# Side-chain changes in a nanobody directed at a Coriobacteriia toxin

The target was a toxin from Coriobacteriia.

Target sequence: MEVRPVQNIYVHPHALKHGLSEDEILYAWNNFVRSQFRKTPREDQCVRIGYGRHTSGAIQMVGIVKEFGTLIIHAMTPPQPRVLRELGIRGRRGDRL

Starting nanobody (VHH), numbered sequentially along the chain: QLQLVESGGGLVQAGGSMRLSCAASGTSDIFAMGWHRQAPGKQRELVARIILGNPNYDDSVKGRFTISRDNTKNTVYLQMNSLKVEDTAVYYCAALSLEDLLNTLDDDYYWGQGTQVTVSS

In silico complex, binder last:
């Protein structure tokens, strides 16, 4: 099986509204620890948890995967507890990371 | 609704240059703009696209065409140099807004009406 070509990854300005830089988001996206496509309402929406190069906590991200590449439209830290549960991640104390 | 107004097409000799412009009107978060072309009897194909400041080109036009965008005017430009007869086509401006991306599962680009570019030998 051939590996797919490297896809272009774009960070929409909307994803910057929670204070994370584009560089940290891109690093976390490409070095994720959890990734899952959603089934509803959109099958092209991908949710990821990763760590930035310089952040101490996990970063929650959402990207829309299309032919042109992936457009990251949301990024925040710490991840929301419900998203952590969606991805099968359990924190013992303080689900907030 | 988003409307795209193209300008700049016409007739040019091979080896010549031409600049296309496409202005988007309306209030939208347009994250991607670009140009596609369709020659007679062929499918519409991507020529160049700029997404959040990052240009991408079809191999057939690399080094000859340059795409740029003025975000303050929501206007995309295509500078076409060293034109070849094979570049003859109707050129369509295309745009994609975040709102439309979030509301559809299909790639619903906004399209201009097209402008003819004819390269004579």
């Amino acid at each position: 099986m051939e590996v797919r070509p490297v896809q272009n990854i774009y960070v929409h300005p909307h994803a910057l509204k929670h204070g994370l830089s584009e560089d940290e988001i891109l690093y976390a996206w490409n070095n994720f620890v959890r990734s899952q496509f959603r089934k509803t309402p959109r099958e092209d929406q991908c949710v990821r948890i990763g760590y930035g190069r310089h952040t101490s906590g996990a970063i929650q991200m959402v990207g829309i995967v299309k032919e042109f590449g992936t457009l990251i439209i949301h990024a925040m830290t710490p991840p929301q507890p419900r998203v952590l549960r969606e991805l099968g991640i359990r924190g013992r104390r303080g689900d907030r990371l | 609704q988003l409307q795209l107004v193209e300008s700049g097409g016409g007739l040019v000799q091979a080896g010549g240059s031409m600049r296309l412009s496409c202005a988007a009107s309306g209030t939208s978060d347009i994250f991607a703009m670009g140009w596609h072309r369709q020659a007679p009897g062929k499918q519409r194909e991507l020529v160049a696209r700029i997404i959040l400041g990052n240009p991408n080109y079809d191999d057939s036009v690399k080094g000859r065409f340059t795409i740029s965008r003025d975000n303050t005017k929501n206007t995309v430009y295509l500078q076409m140099n060293s034109l070849k007869v094979e570049d003859t086509a109707v050129y369509y401006c295309a745009a994609l807004s975040l709102e439309d991306l979030l509301n559809t599962l299909d790639d619903d680009y906004y399209w201009g009406q097209g402008t003819q570019v004819t390269v004579s030998s």

All structures and binding outcomes described here were computed predictions, with no affinity measurement behind them.

## Round 1: F31S

The F31S change in CDR1 gave a poorer predicted binder than the starting design, which remained the current lead. The binder's F31 had rested against target residues H12, F68 and L71, whereas the serine variant could not be placed on the target with confidence. A small hydroxyl side chain probably could not replace a ring on this largely nonpolar patch.

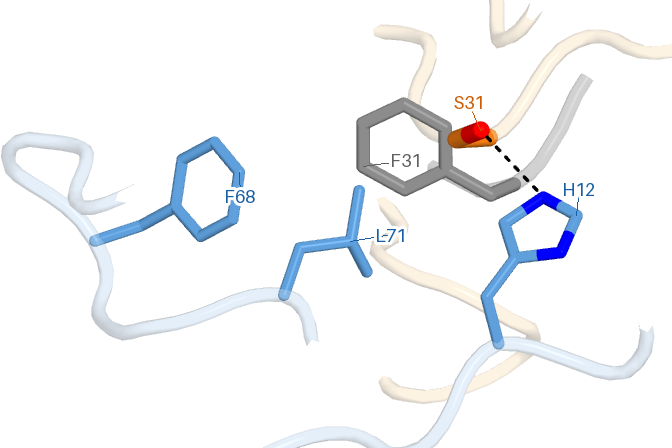
The F31S change, with the old side chain in gray, the new one in orange and target residues H12, F68 and L71 in blue. Each close-up shows one of several predicted models, with close polar atoms joined by dashes; the description keeps to bonds found in a majority of the models.

## Round 2: D107N

Predicted binding was essentially unchanged by D107N in CDR3, and the change was not kept. The aspartate had formed a salt bridge with the target's K66, and the neutral asparagine still lay against that lysine. The charge pair therefore seemed to add little, as often happens when water competes for both partners.

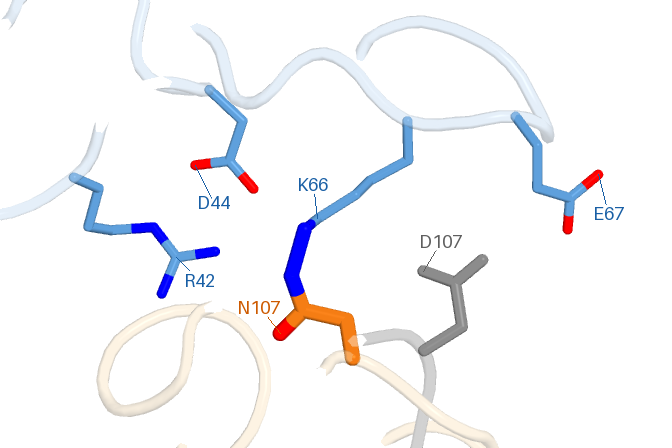
D107N with target residues R42, D44, K66 and E67.

## Round 3: L101I

L101I, also in CDR3, was predicted neither to stabilize nor to destabilize the complex appreciably, so leucine stayed. Both isomers made a backbone hydrogen bond to the target's R42 and touched its I64 and K66. Isoleucine also reached target F68, without evident benefit. Either aliphatic shape appeared adequate here.

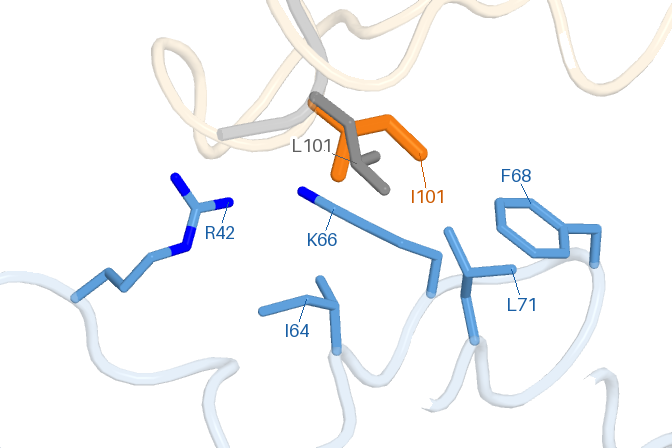
L101I among target residues R42, I64, K66, F68 and L71.

## Round 4: R49P/D106S

The R49P/D106S variant was a far poorer predicted binder and was set aside. In the current lead, R49 of CDR2 lay against the target's F68, while D106 of CDR3 only grazed its K66. No reliable binding arrangement emerged for the variant. Proline removes a backbone hydrogen-bond donor and can distort a strand, which made R49P a plausible cause, but neither change was tested alone.

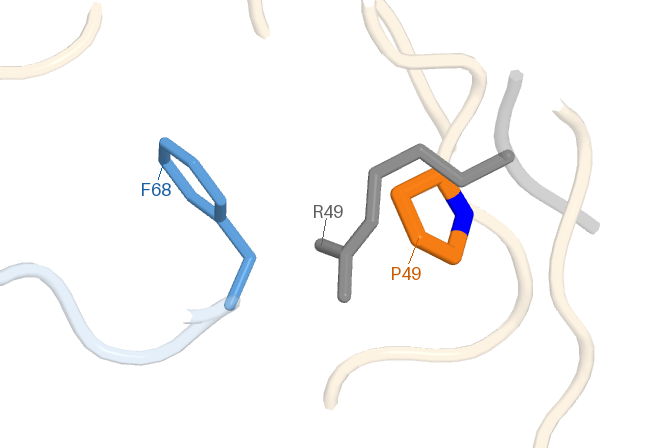
The R49P change beside target residue F68.

## Round 5: L102N/N103Y

Together, the CDR3 changes L102N/N103Y were predicted to destabilize the complex, and neither was retained. The binder's L102 had touched target I64 and hydrogen-bonded through its backbone to target R42, which the neighbouring N103 merely brushed. Neither replacement kept a consistent contact. Losing a nonpolar partner for I64 may have loosened the loop, although the bulky tyrosine could also have contributed.

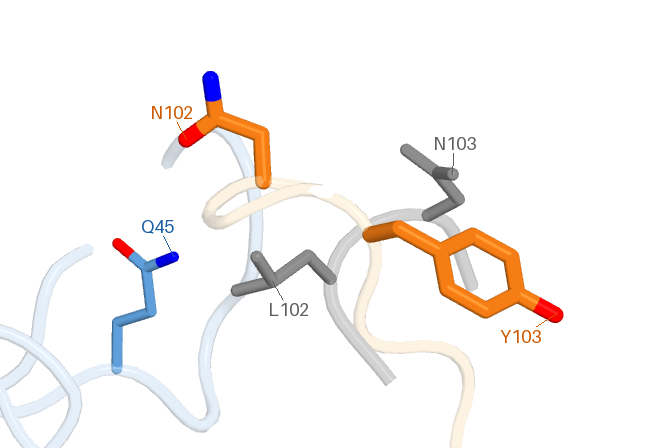
L102N/N103Y with target residue Q45, the old binder being superimposed on the new pose.

## Round 6: I51V/L52I

I51V/L52I in CDR2 produced a much poorer predicted binder, leaving the current lead in place. The binder's I51 had contacted the target's Y10 and F68, and L52 had skimmed target residues Y10 to P13 and L71. The variant's position on the target was too uncertain for contacts to be assigned. Both changes preserved hydrophobicity, suggesting that side-chain length or branching mattered at one or both sites.

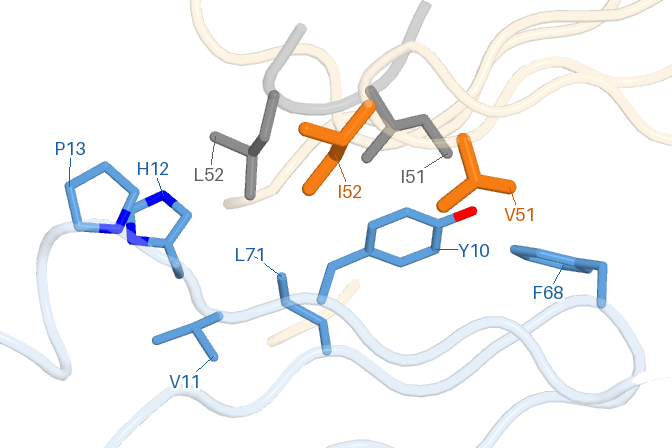
I51V/L52I with target residues Y10, V11, H12, P13, F68 and L71.

## Round 7: L96F/T104E

A less stable complex was predicted for L96F/T104E in CDR3, and the pair was dropped. Binder position 96 touched the target's F68 as either leucine or phenylalanine. E104 lay against target R42 but lacked the backbone hydrogen bond that T104 had made to it, and the binder's L105 also lost contact with that arginine. Any attraction from the added negative charge apparently failed to offset the cost of the paired changes.

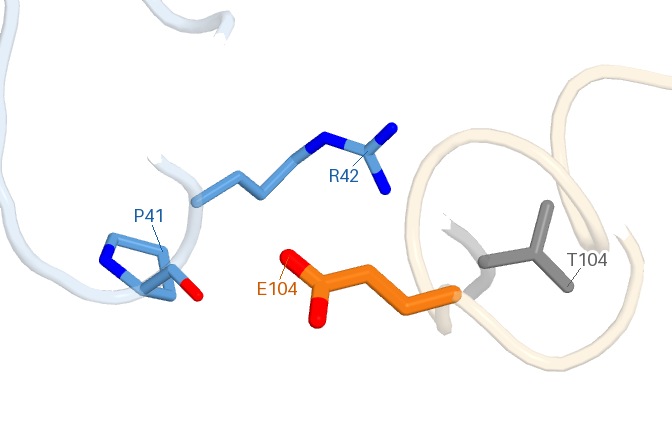
The T104E change near target residues P41 and R42.

## Round 8: N54R

N54R in CDR2 gave a better predicted binder, which became the current lead. Asparagine had touched only the target's Y10. Arginine preserved that contact and added a hydrogen bond to the backbone of I9 in the same target strand. Its greater length may have helped it lie along the tyrosine ring while reaching the main chain.

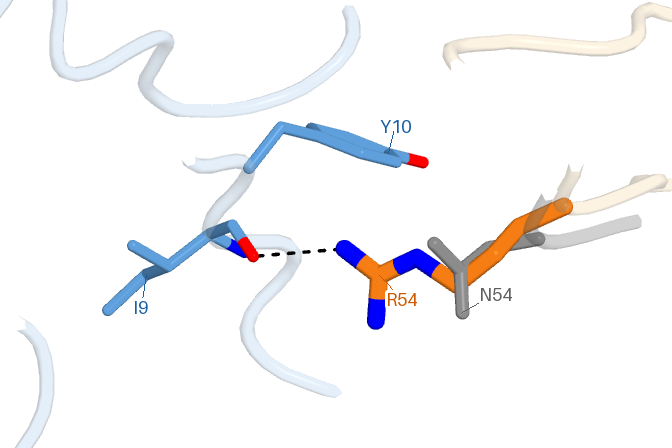
N54R alongside target residues I9 and Y10.

## Round 9: L98I

The CDR3 change L98I was predicted to destabilize the complex and was not carried forward. Both residues met the target's H12, but the loop suffered further along: binder L101 lost target I64 and K66, and binder L102 lost its backbone hydrogen bond to target R42. Isoleucine branches closer to the backbone than leucine, which may have shifted the following residues.

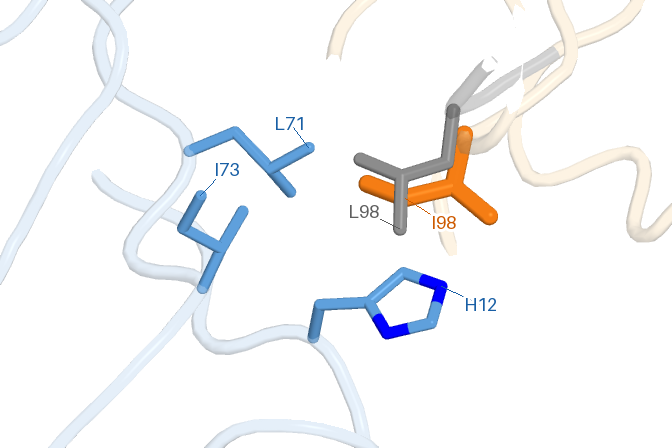
L98I with target residues H12, L71 and I73.

## Round 10: A32L

A32L in CDR1 was predicted to stabilize the complex, and it joined N54R in the current lead. Alanine had made no persistent contact, whereas leucine reached the target's F68. The longer nonpolar side chain probably filled space beside this aromatic loop residue and shielded more of it from water.

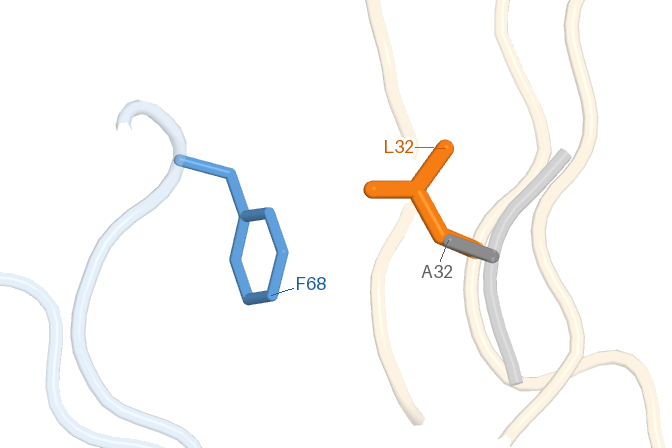
A32L next to target residue F68.

## Round 11: L102D

With L102D in CDR3, the nanobody was a poorer predicted binder, so leucine was retained. Aspartate kept neither the contact with target I64 nor the backbone hydrogen bond to target R42, although binder L98 now touched target H14. A carboxylate is costly to bury against a nonpolar residue. Together with round 5, this suggested that position 102 needed a hydrophobic side chain, even with an arginine nearby.

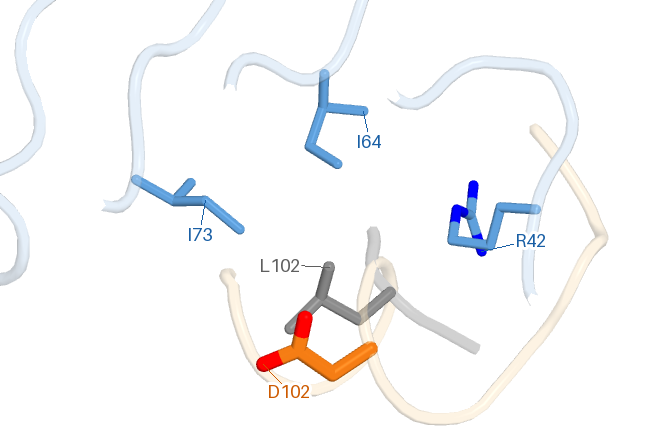
L102D with target residues R42, I64 and I73.

## Round 12: F31L

F31L in CDR1 yielded a poorer predicted binder and was discarded. In the current lead, F31 lay against the target's F68 and L71. Leucine retained only L71, and binder L102 also parted from target I64. Hydrophobicity alone seemed insufficient at position 31, where the broader ring could span the patch.

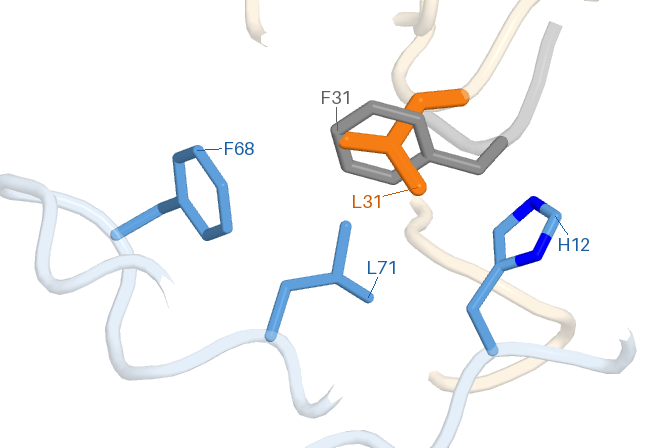
F31L facing target residues H12, F68 and L71.

## Round 13: R54Q

R54Q in CDR2 was about as good a predicted binder as the current lead, which kept its arginine. Glutamine stayed against the target's Y10 but gave up the hydrogen bond to the I9 backbone, while binder L98 gained contact with target H14. Neither that bond nor the positive charge therefore appeared essential. The advantage over asparagine may instead have come from a longer side chain covering Y10.

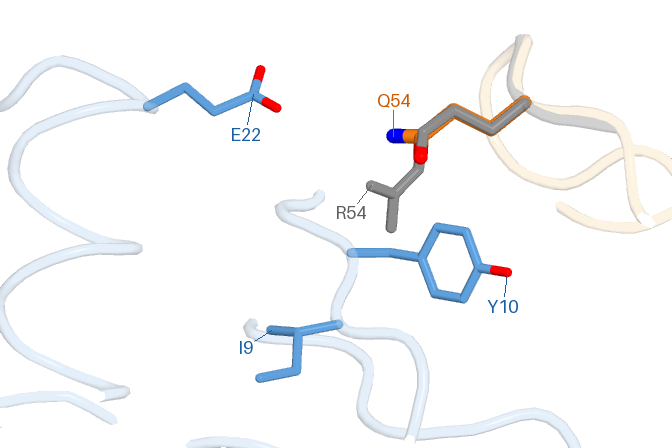
R54Q with target residues I9, Y10 and E22.

## Round 14: L32T

L32T in CDR1 was predicted to destabilize the complex severely and was not adopted. Threonine did not maintain leucine's contact with the target's F68, and binder residues L101 and L102 both came away from target I64. Like the alanine comparison, this pointed to a need for nonpolar reach at position 32. The disturbance in CDR3 may have enlarged the penalty.

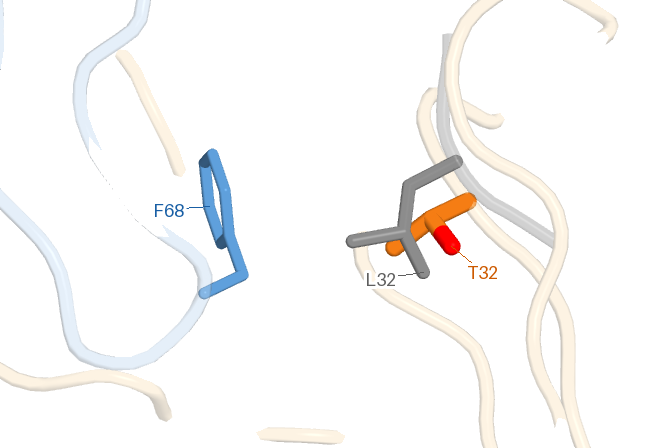
L32T beside target residue F68.

## Round 15: F31Y

The CDR1 variant F31Y was a poorer predicted binder, and phenylalanine stayed. Tyrosine still touched the target's F68 and L71, but other contacts shifted. Binder L52 gained target H12, and binder L98 gained target H14 and I73. Meanwhile, the binder's L101 and L102 lost their backbone hydrogen bonds to target R42, and L101 left target K66. Accommodating the hydroxyl may have tilted the nanobody at the expense of these CDR3 interactions.

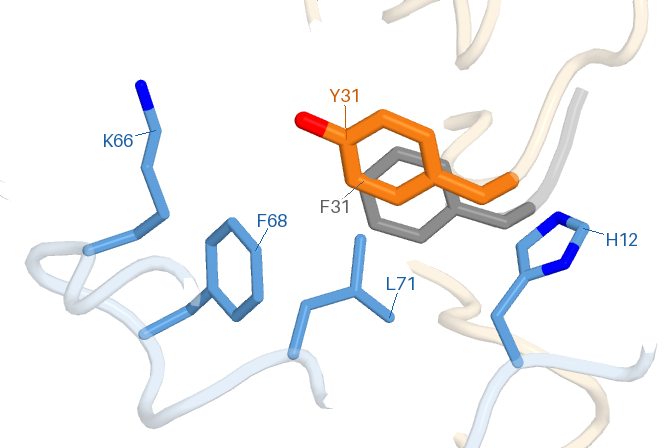
F31Y among target residues H12, K66, F68 and L71.

## Round 16: I51A/L105G

Combining changes in CDR2 and CDR3, I51A/L105G made a far poorer predicted binder and was rejected. A51 kept the target's Y10 but no longer reached F68. G105 preserved a backbone hydrogen bond to target K66 but lost leucine's contact with R42.

Elsewhere, binder residues L102, T104 and Y109 lost their respective interactions with target I64, R42 and E67. New ones, from binder F31, N56 and L96 to target Y10, N8 and F68 respectively, did not compensate. Reduced nonpolar burial and a more flexible loop were both plausible causes, and they could not be separated.

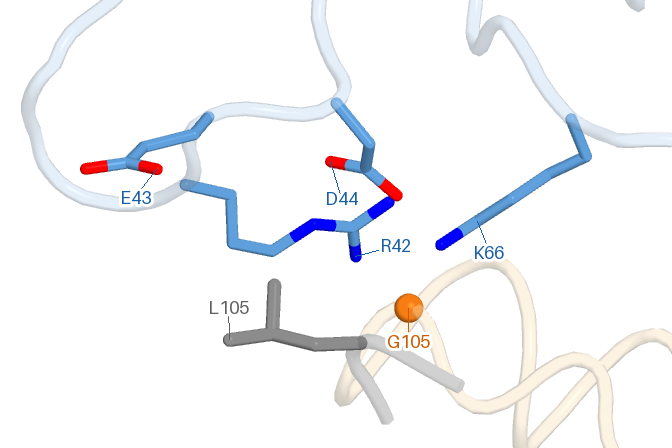
The L105G change with target residues R42, E43, D44 and K66.

## Round 17: Y109N

Y109N in CDR3 made little difference to predicted binding, and the current lead stood. Tyrosine had hydrogen-bonded to the target's E67, whereas asparagine had no lasting contact. Like the salt bridge in round 2, this polar interaction appeared dispensable.

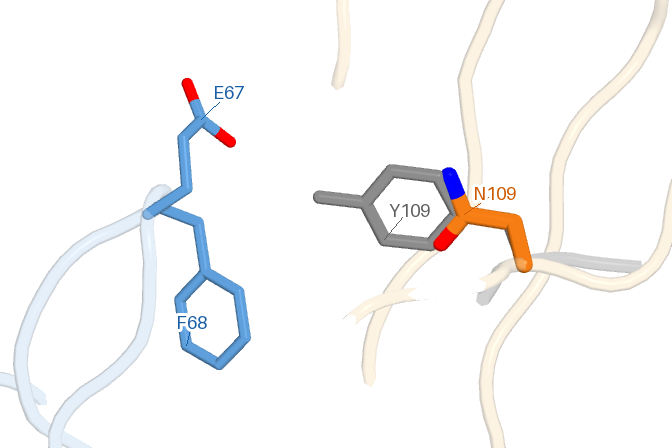
Y109N near target residues E67 and F68.

## Round 18: I51A/R54I

Strong destabilization was predicted for I51A/R54I in CDR2, and neither change was kept. Both new residues touched the target's Y10, but A51 lost F68 and I54 lacked the hydrogen bond to the I9 backbone. Binder L101 and L102 also left target I64, although binder F31 and N56 gained interactions with target Y10, and binder L96 with target F68.

Because the I9 bond had been expendable in round 13, and every variant that shortened I51 fared badly, position 51 was the likelier source. It was never changed alone, however.

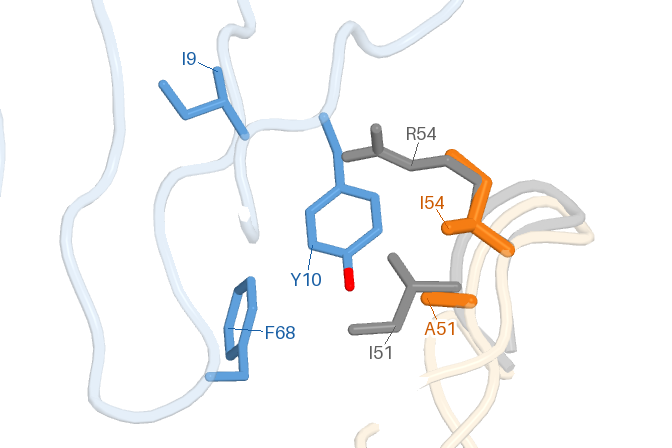
I51A/R54I with target residues I9, Y10 and F68.

## Round 19: L98F/L105P

L98F/L105P in CDR3 gave a better predicted binder and became the current lead. Where L98 had met only the target's H12, phenylalanine extended across H12, H14, L71 and I73. P105 preserved leucine's contact with target R42 and its backbone hydrogen bond to target K66. Binder L52 and Y109 settled against target H12 and E67 respectively, while binder L102 lost target I64 and binder T104 lost its backbone hydrogen bond to target R42.

Wider aromatic coverage and a loop stiffened by proline could each have helped, so the gain could be assigned only to the pair.

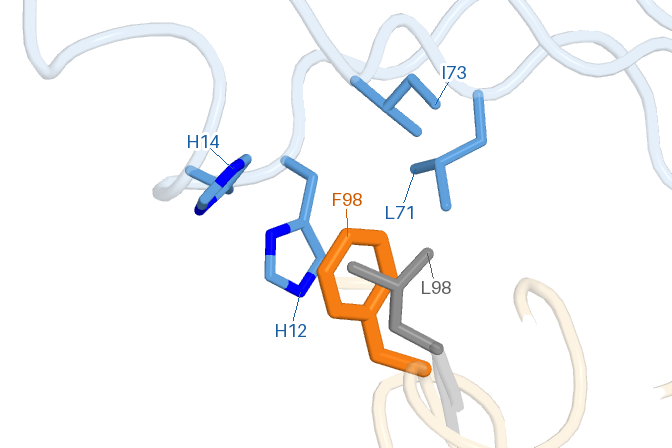
The L98F change with target residues H12, H14, L71 and I73.

## The design carrying A32L/N54R/L98F/L105P

The best variant of the series carried A32L/N54R/L98F/L105P. It was a far better predicted binder than the starting design, and its interface was modelled with confidence.

Final sequence: QLQLVESGGGLVQAGGSMRLSCAASGTSDIFLMGWHRQAPGKQRELVARIILGRPNYDDSVKGRFTISRDNTKNTVYLQMNSLKVEDTAVYYCAALSFEDLLNTPDDDYYWGQGTQVTVSS

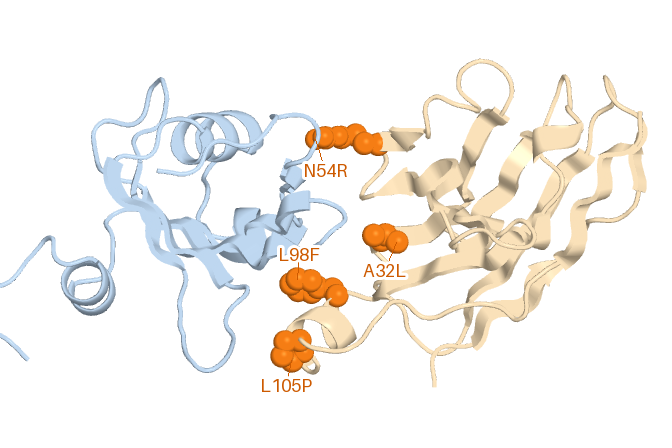
The whole final complex, with the target in pale blue, the binder in pale orange and the side chains that differ from the start as orange spheres.

The predictions favored close nonpolar coverage of the target's F68 and the nearby Y10 and L71. On the binder, this meant phenylalanine at 31, leucine at 32 and, on the evidence of paired changes, isoleucine at 51. The binder's R49 also bordered F68 and formed a salt bridge with target E67 in the final model. At binder position 54, a long polar side chain, either arginine or glutamine, suited the target's Y10.

In CDR3, the predictions favored phenylalanine at 98, spanning target H12, H14, L71 and I73, together with proline at 105. They also favored an aliphatic residue at 101 and leucine at 102, in a loop whose backbone could hydrogen-bond to target R42 and K66. The salt bridge from binder D107 and the hydrogen bond from binder Y109 each seemed to matter little.

The changes to avoid, according to the predictions, were small or polar residues at binder positions 31, 32 and 102, and probably a shorter side chain at 51 or proline at 49. Even the conservative F31L, F31Y and L98I were disfavored, suggesting that this surface required a matching shape as well as hydrophobic character.